The target is a HEAT repeat domain-containing protein from a Cloacimonadota bacterium.

Target sequence: MKKDIKEEFIHLSLRYIDGIKNGPLSRSNAACKKLRQICKVKCESDDKGHKFFSELIAHDEPAVRLWAATFLYLSDPIAATAEFQALEKLRVSHVSAFAFGSLLDIKNGNYKIIFD

Starting nanobody, numbered sequentially: EVQLVESGGGLVQPGGSLRLSCVGSGRTVSKYSMGWYRQAPGQEPEFLARISWNGIIHYADSVKGRFTISRDLAKSTVYLQMDYLKPEDTAVYYCNAIRTSYPEQAWGQGTQVTVSS

Predicted structure:
Amino acid sequence: MKKDIKEEFIHLSLRYIDGIKNGPLSRSNAACKKLRQICKVKCESDDKGHKFFSELIAHDEPAVRLWAATFLYLSDPIAATAEFQALEKLRVSHVSAFAFGSLLDIKNGNYKIIFD
Amino acid sequence: EVQLVESGGGLVQPGGSLRLSCVGSGRTVSKYSMGWYRQAPGQEPEFLARISWNGIIHYADSVKGRFTISRDLAKSTVYLQMDYLKPEDTAVYYCNAIRTSYPEQAWGQGTQVTVSS
Repeated sequence: MKKDIKEEFIHLSLRYIDGIKNGPLSRSNAACKKLRQICKVKCESDDKGHKFFSELIAHDEPAVRLWAATFLYLSDPIAATAEFQALEKLRVSHVSAFAFGSLLDIKNGNYKIIFD
Repeated sequence: EVQLVESGGGLVQPGGSLRLSCVGSGRTVSKYSMGWYRQAPGQEPEFLARISWNGIIHYADSVKGRFTISRDLAKSTVYLQMDYLKPEDTAVYYCNAIRTSYPEQAWGQGTQVTVSS
């Protein structure tokens, strides 16, 4: 990529939440699609994105932490699960709902990431 | 490529009822956790109800007993039956689809519900 992928991840996560708060919701839908695309590259790397997502899981914005935890699960399921638990407790409706769904999938042994 | 289209909004008097529909593309309703949210101007979206892909239902306390979520898998449609409507229910109502394993979240464009005398 021609620009910093970490900054692109953060930008897309912020664009996701901006679309929810200020509209249009199509902006959020497009951001989710692009996040999946760039995160596939990181998840296919030698460390499954561990360093990349571990640095992002500490970000101040819940939307950034949500997407980081989602993909961190492949390399560090304990840290990802802990972050989903923290996000669920914040009661930020869209972030918390997704985190709750992820925790439910983890509890039932059904958590997997599918890139196509 | 999840696409969601809400319908069924409109103007209704207090105490009245409406049924909202959300048509999802393909087999979205059977593969995704489907939810309803509403947003009044200048506010964050409020969660109302969710039906998980396997049929488990959750409601927000603010609407429990008045709103009912259901689905028709053959029609790829999720419904929100809204009874005993109040002026406070006035908002744009959105359908949402989440599939955590793909990680995907998509939103419809919304349908306006106005509860007024």

All structures here are models, and every effect on binding is a prediction drawn from them, not a measurement.

## Trial 1: positions 101 and 102

With leucine in place of the binder's Ser101 and phenylalanine in place of Tyr102, predicted affinity decreases. In the starting CDR3 loop, Ser101 touches target Lys112 and pairs backbones with Ile114, while Tyr102 lies against target Arg36, Ile114 and Phe115. The variant cannot be placed reliably, leaving the cause unclear.

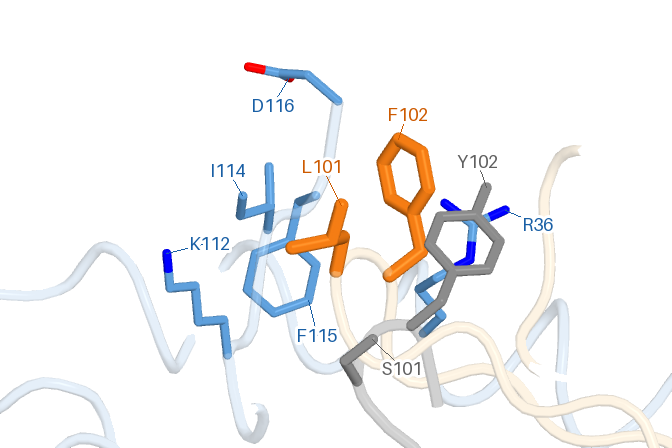
Leucine and phenylalanine in place of Ser101 and Tyr102 near target Arg36, Lys112 and Ile114, with old side chains gray, new ones orange and target residues blue. Each close-up shows one of several predicted models, with close polar atoms joined by dashes; a bond that most other predictions lack is treated as absent in the text.

## Trial 2: position 102

Aspartate in place of Tyr102 is expected to hurt. No dependable binding pose emerges. A carboxylate might complement target Arg36, but probably suits the nonpolar Ile114 and Phe115 poorly.

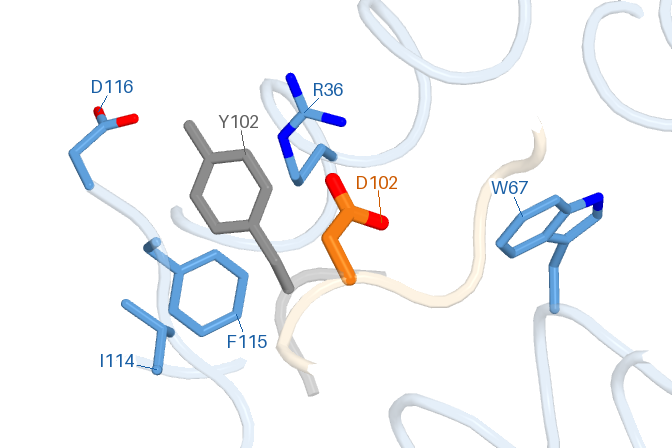
Aspartate in place of Tyr102, overlaid on the earlier pose near target Arg36, Ile114 and Phe115.

## Trial 3: positions 98 and 102

Leucine in place of Ile98, with glutamate in place of Tyr102, weakens the modelled interaction. Ile98, also in CDR3, originally rests on target Phe98. The new pose is uncertain, though the result echoes that of the shorter acid at 102.

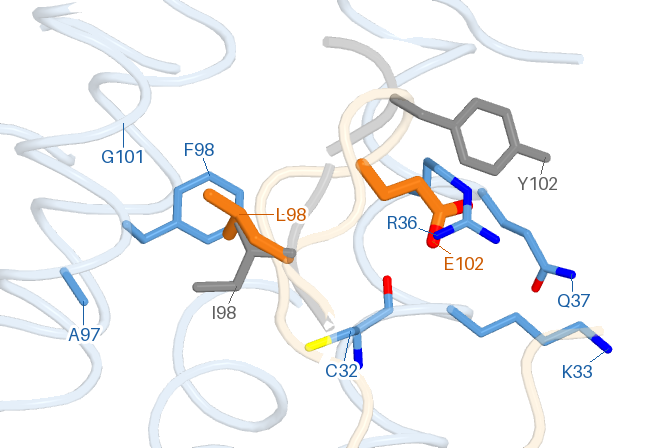
Leucine and glutamate in place of Ile98 and Tyr102, overlaid on the earlier pose near target Arg36 and Phe98.

## Trial 4: positions 98 and 103

Leucine in place of Ile98 and phenylalanine in place of Pro103 leave predicted affinity about the same. Leucine still meets target Phe98. Phenylalanine keeps proline's contacts with target Thr70 and Phe71, but not those with Trp67 and Phe98 or the backbone hydrogen bond to Arg36. The starting design remains the best design so far.

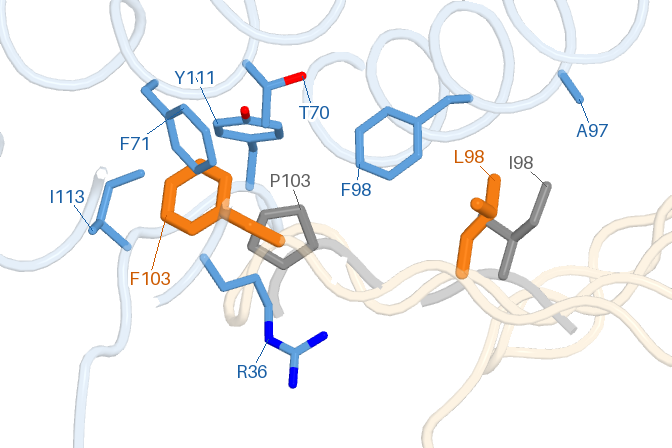
Leucine and phenylalanine in place of Ile98 and Pro103, near target Thr70, Phe71 and Phe98.

## Trial 5: positions 52 and 103

With tryptophan in place of Ser52 and phenylalanine in place of Pro103, the modelled interaction gets stronger. Ser52, in CDR2, has no lasting contact, whereas tryptophan covers target Ala97, Phe100, Gly101 and Leu104. Phe103 now sits among target Tyr16, Leu66, Trp67, Thr70, Phe71 and Phe98, a largely aromatic pocket. Binder Trp53 also gains a hydrogen bond to target Asp105, and binder Arg27 a salt bridge to Asp116. Burying the two rings plausibly explains the gain, and both edits are carried forward.

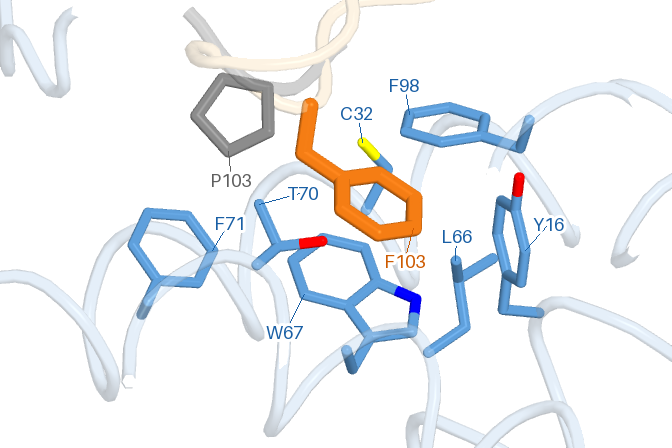
Phenylalanine in place of Pro103, among target Tyr16, Trp67, Phe71 and Phe98.

## Trial 6: position 102

Leucine in place of Tyr102 is expected to hurt. Like tyrosine in the best design so far, it touches target Ile114 and bonds to Arg36 through its backbone. The cost may lie elsewhere, as Arg27 loses its salt bridge and Phe103 leaves target Tyr16.

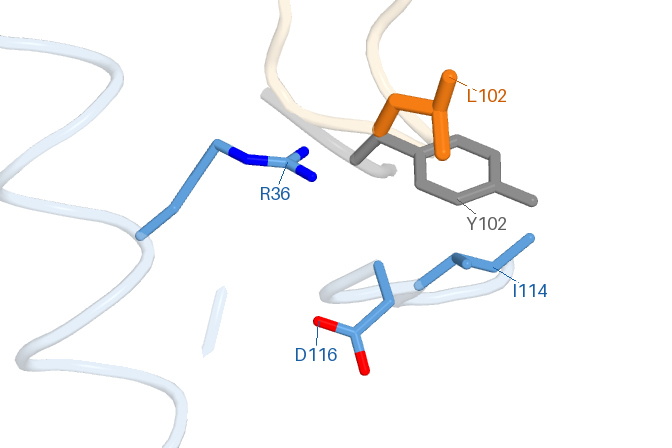
Leucine in place of Tyr102, near target Arg36 and Ile114.

## Trial 7: position 102

Predicted affinity decreases with lysine in place of Tyr102. Contact with target Ile114 survives, but the backbone bond to Arg36 disappears, as does Arg27's salt bridge. A positive charge near that arginine may be unwelcome.

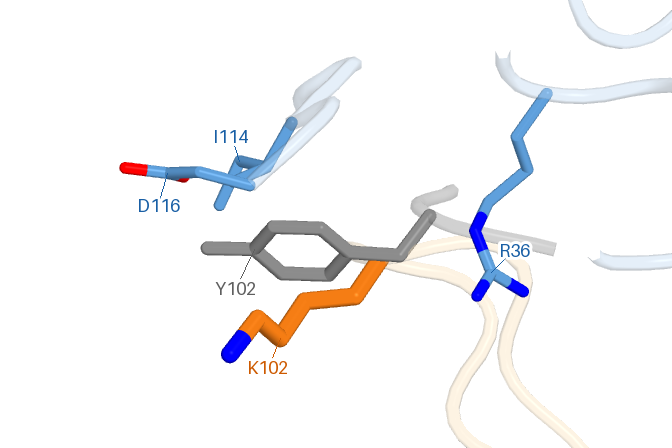
Lysine in place of Tyr102, near target Arg36 and Ile114.

## Trial 8: positions 100 and 102

Serine in place of Thr100 and tryptophan in place of Tyr102 make the modelled interaction much weaker. Thr100 normally nestles against target Phe98, Gly101 and Ser102 and hydrogen-bonds to Asp105. Losing its methyl group or enlarging the ring at 102 could be responsible, but no trustworthy pose is available to tell.

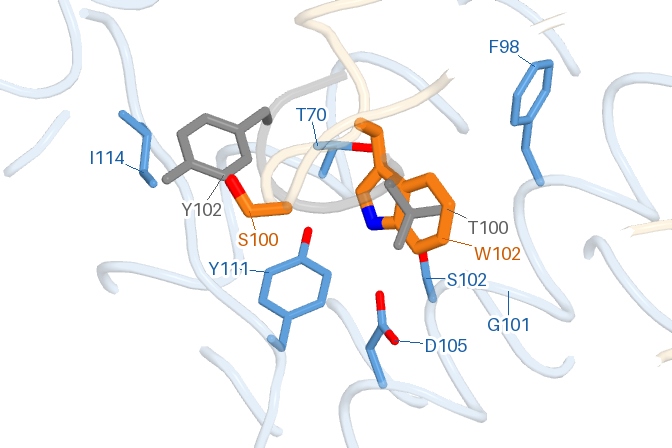
Serine and tryptophan in place of Thr100 and Tyr102, near target Phe98, Asp105 and Ile114.

## Trial 9: position 102

Glycine in place of Tyr102 greatly increases predicted affinity. It gives up target Ile114 but keeps the backbone bond to Arg36. Framework Pro45 gains contacts with target Asn22, Gly23 and Leu25, while Trp52 leaves Leu104. Glycine permits backbone angles that other residues resist, which may let the loop and framework seat better. This becomes the best design so far.

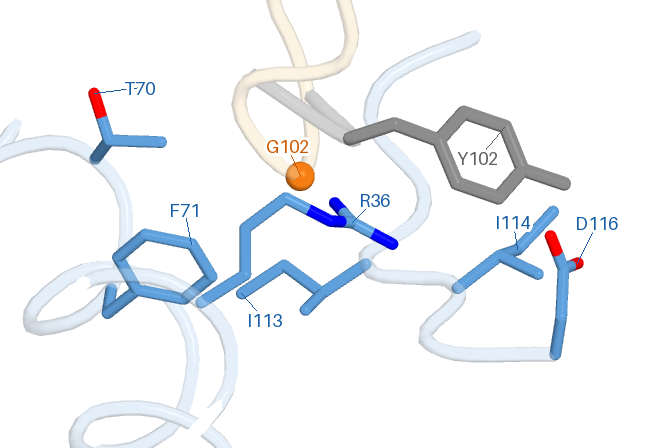
Glycine in place of Tyr102, near target Arg36 and Ile114.

## Trial 10: positions 34 and 103

Phenylalanine in place of Met34, with proline in place of Phe103, is expected to hurt. Position 34, in CDR1, has no persistent target contact either way. The binder adopts a different pose, in which proline bonds to target Tyr16 through its backbone but misses Phe71. Poorer filling of the pocket is plausible, although an indirect effect of Phe34 cannot be excluded.

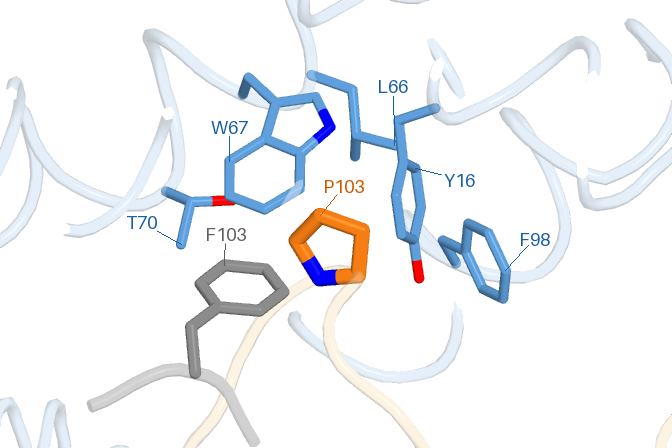
Proline in place of Phe103 near target Tyr16, Trp67 and Phe98, with the old binder overlaid on the new pose.

## Trial 11: positions 27 and 99

The modelled interaction gets much weaker with tyrosine in place of Arg27 and valine in place of Arg99. The first edit removes the salt-bridge partner of target Asp116, and the second a residue that only grazes target Phe98 and Ile114. With the pose unresolved, their effects cannot be separated.

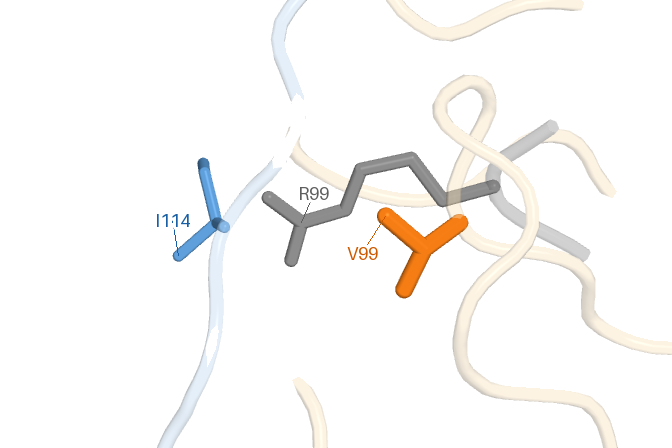
Valine in place of Arg99, near target Ile114.

## Trial 12: position 103

With glycine in place of Phe103, predicted affinity decreases. Glycine merely brushes the pocket that the ring occupied, and Pro45 loses target Asn22, Gly23 and Leu25. This single edit supports a role for the ring in anchoring the loop.

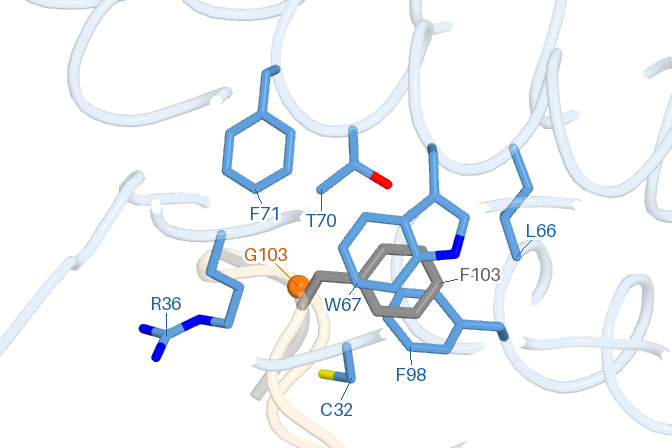
Glycine in place of Phe103, near target Trp67, Phe71 and Phe98.

## Trial 13: position 98

Alanine in place of Ile98 is expected to hurt badly. Contact with target Phe98 lapses, the binder shifts, and Trp53 and Arg27 lose their bonds to target Asp105 and Asp116. A larger aliphatic side chain seems necessary here to brace the interface.

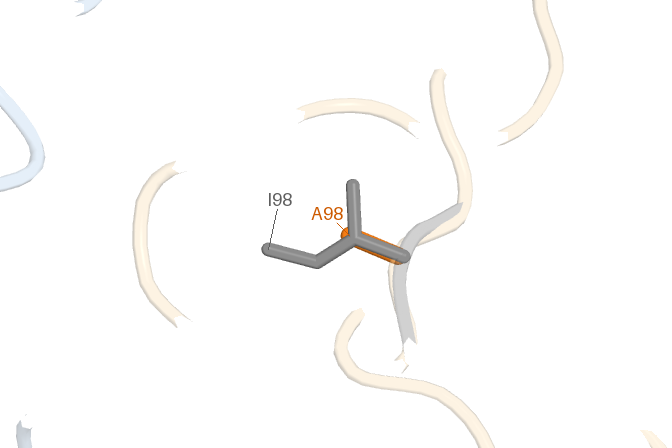
Alanine in place of Ile98, with the old binder overlaid on the new pose and no target residue close enough to draw.

## Trial 14: positions 101 and 104

Isoleucine in place of both Ser101 and Glu104 sharply decreases predicted affinity. Ser101 had touched target Tyr111 and Lys112, bonding to the latter's backbone, while Glu104 sat near the like-charged Asp116. No credible pose results. As with the earlier leucine, bulk at 101 is a possible but unisolated cause.

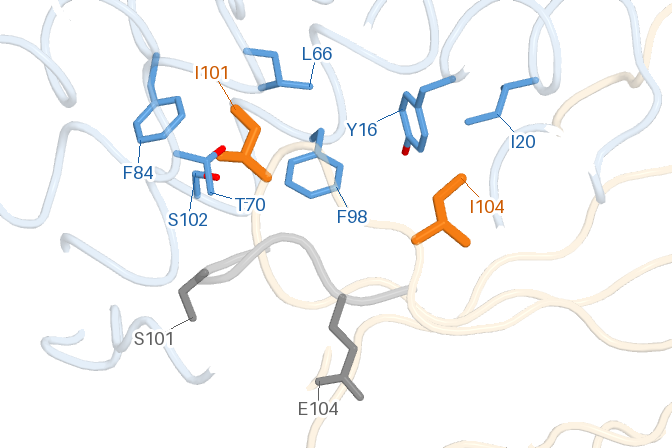
Isoleucine in place of Ser101 and Glu104, overlaid on the earlier pose near target Tyr16, Leu66 and Phe98.

## Trial 15: positions 52 and 103

With serine in place of Trp52 and proline in place of Phe103, the modelled interaction gets far weaker. The binder shifts, serine abandons target Ala97, Phe100 and Gly101, and proline reaches neither Phe71 nor Phe98. The two rings, as a pair, appear to remain important alongside Gly102.

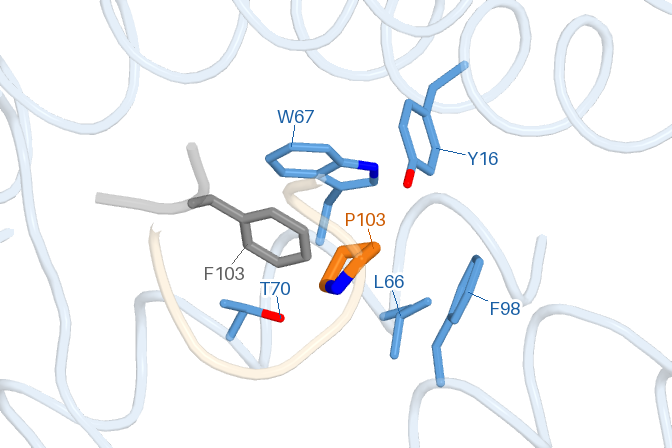
Proline in place of Phe103 near target Leu66, Trp67 and Thr70, with the old binder overlaid on the new pose.

## Trial 16: positions 101 and 105

Alanine in place of Ser101 and glutamate in place of Gln105 are expected to help greatly. Alanine stays against target Tyr111 and Lys112 without serine's hydrogen bond. Glutamate keeps glutamine's bond to target Tyr16 and trades those to Ser28 and Asn29 for one to His94, a suitable donor for a carboxylate. Framework Tyr37, Gln39 and Pro45 gain contacts with target Leu25, Asn22 and Lys21, respectively. Arg27's salt bridge goes, so it is apparently dispensable. Neither edit can be credited alone, and both enter the best design so far.

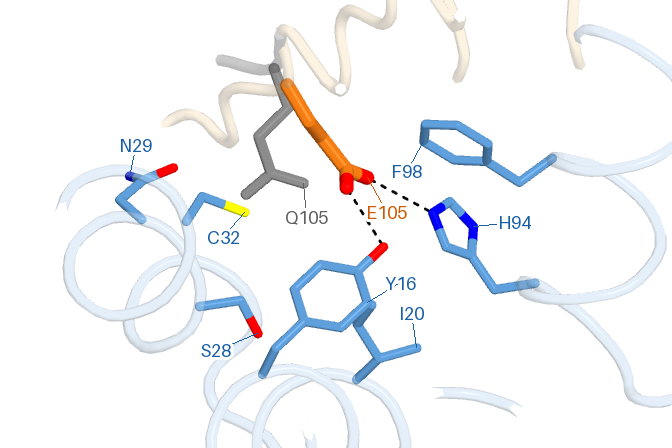
Glutamate in place of Gln105, near target Tyr16, Asn29 and His94.

## Trial 17: positions 102 and 104

Predicted affinity decreases steeply with valine in place of Gly102 and tryptophan in place of Glu104. Valine adds contacts with target Phe71, Ile113, Ile114 and Phe115, and tryptophan lies against Arg36, whose backbone partner in the binder switches from residue 102 to Phe103. Thr100 loses its bond to the backbone of target Gly101. The extra packing may come at the price of a strained loop.

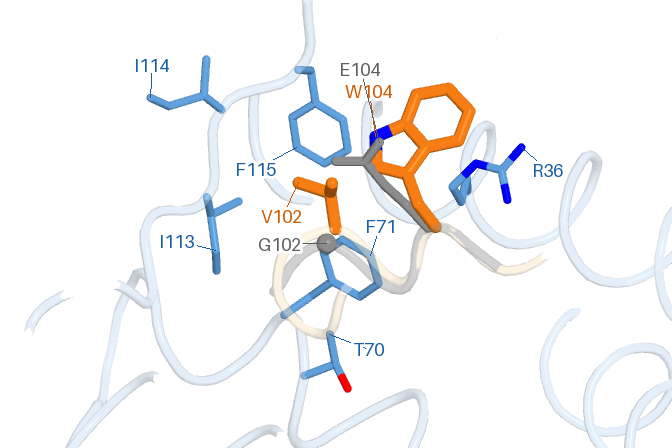
Valine and tryptophan in place of Gly102 and Glu104, near target Arg36, Phe71 and Ile114.

## The final design and the target's preferences

The best design overall, from trial 16, carries Trp52, Ala101, Gly102, Phe103 and Glu105. Its interface is modelled with confidence, and its predicted affinity is far above that of the start.

Final sequence: EVQLVESGGGLVQPGGSLRLSCVGSGRTVSKYSMGWYRQAPGQEPEFLARIWWNGIIHYADSVKGRFTISRDLAKSTVYLQMDYLKPEDTAVYYCNAIRTAGFEEAWGQGTQVTVSS

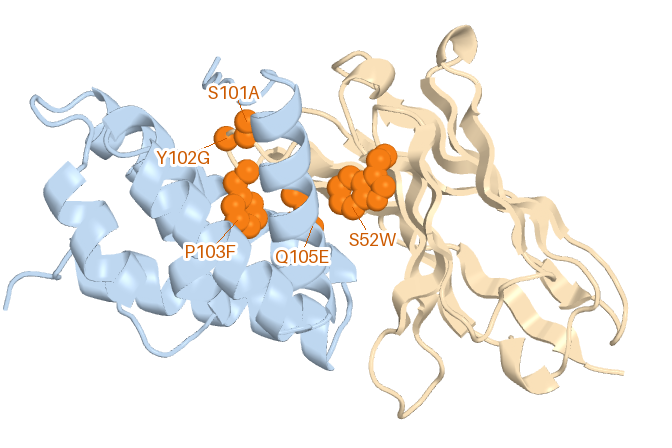
The final complex, with the target pale blue, the binder pale orange and side chains that differ from the start as orange spheres.

The predictions favor an aromatic ring at binder position 103, filling the pocket around target Trp67, Phe71 and Phe98, together with tryptophan at 52 over target Phe100 and Gly101. Position 98 calls for a sizeable aliphatic side chain against target Phe98. Position 102 does best as glycine, its backbone bonded to target Arg36. Alanine at 101 is favored jointly with glutamate at 105, which bonds to target Tyr16 and His94. Binder Trp53 and Thr100 hold target Asp105, while framework Tyr37, Pro45, Tyr94 and Trp107 gather around target Leu25.

The predictions argue against shrinking residues 98 or 103, against charged or aliphatic side chains at 102 and, less certainly, against bulk at 101. This target appears to suit large nonpolar anchors with a compact, flexible turn beside them.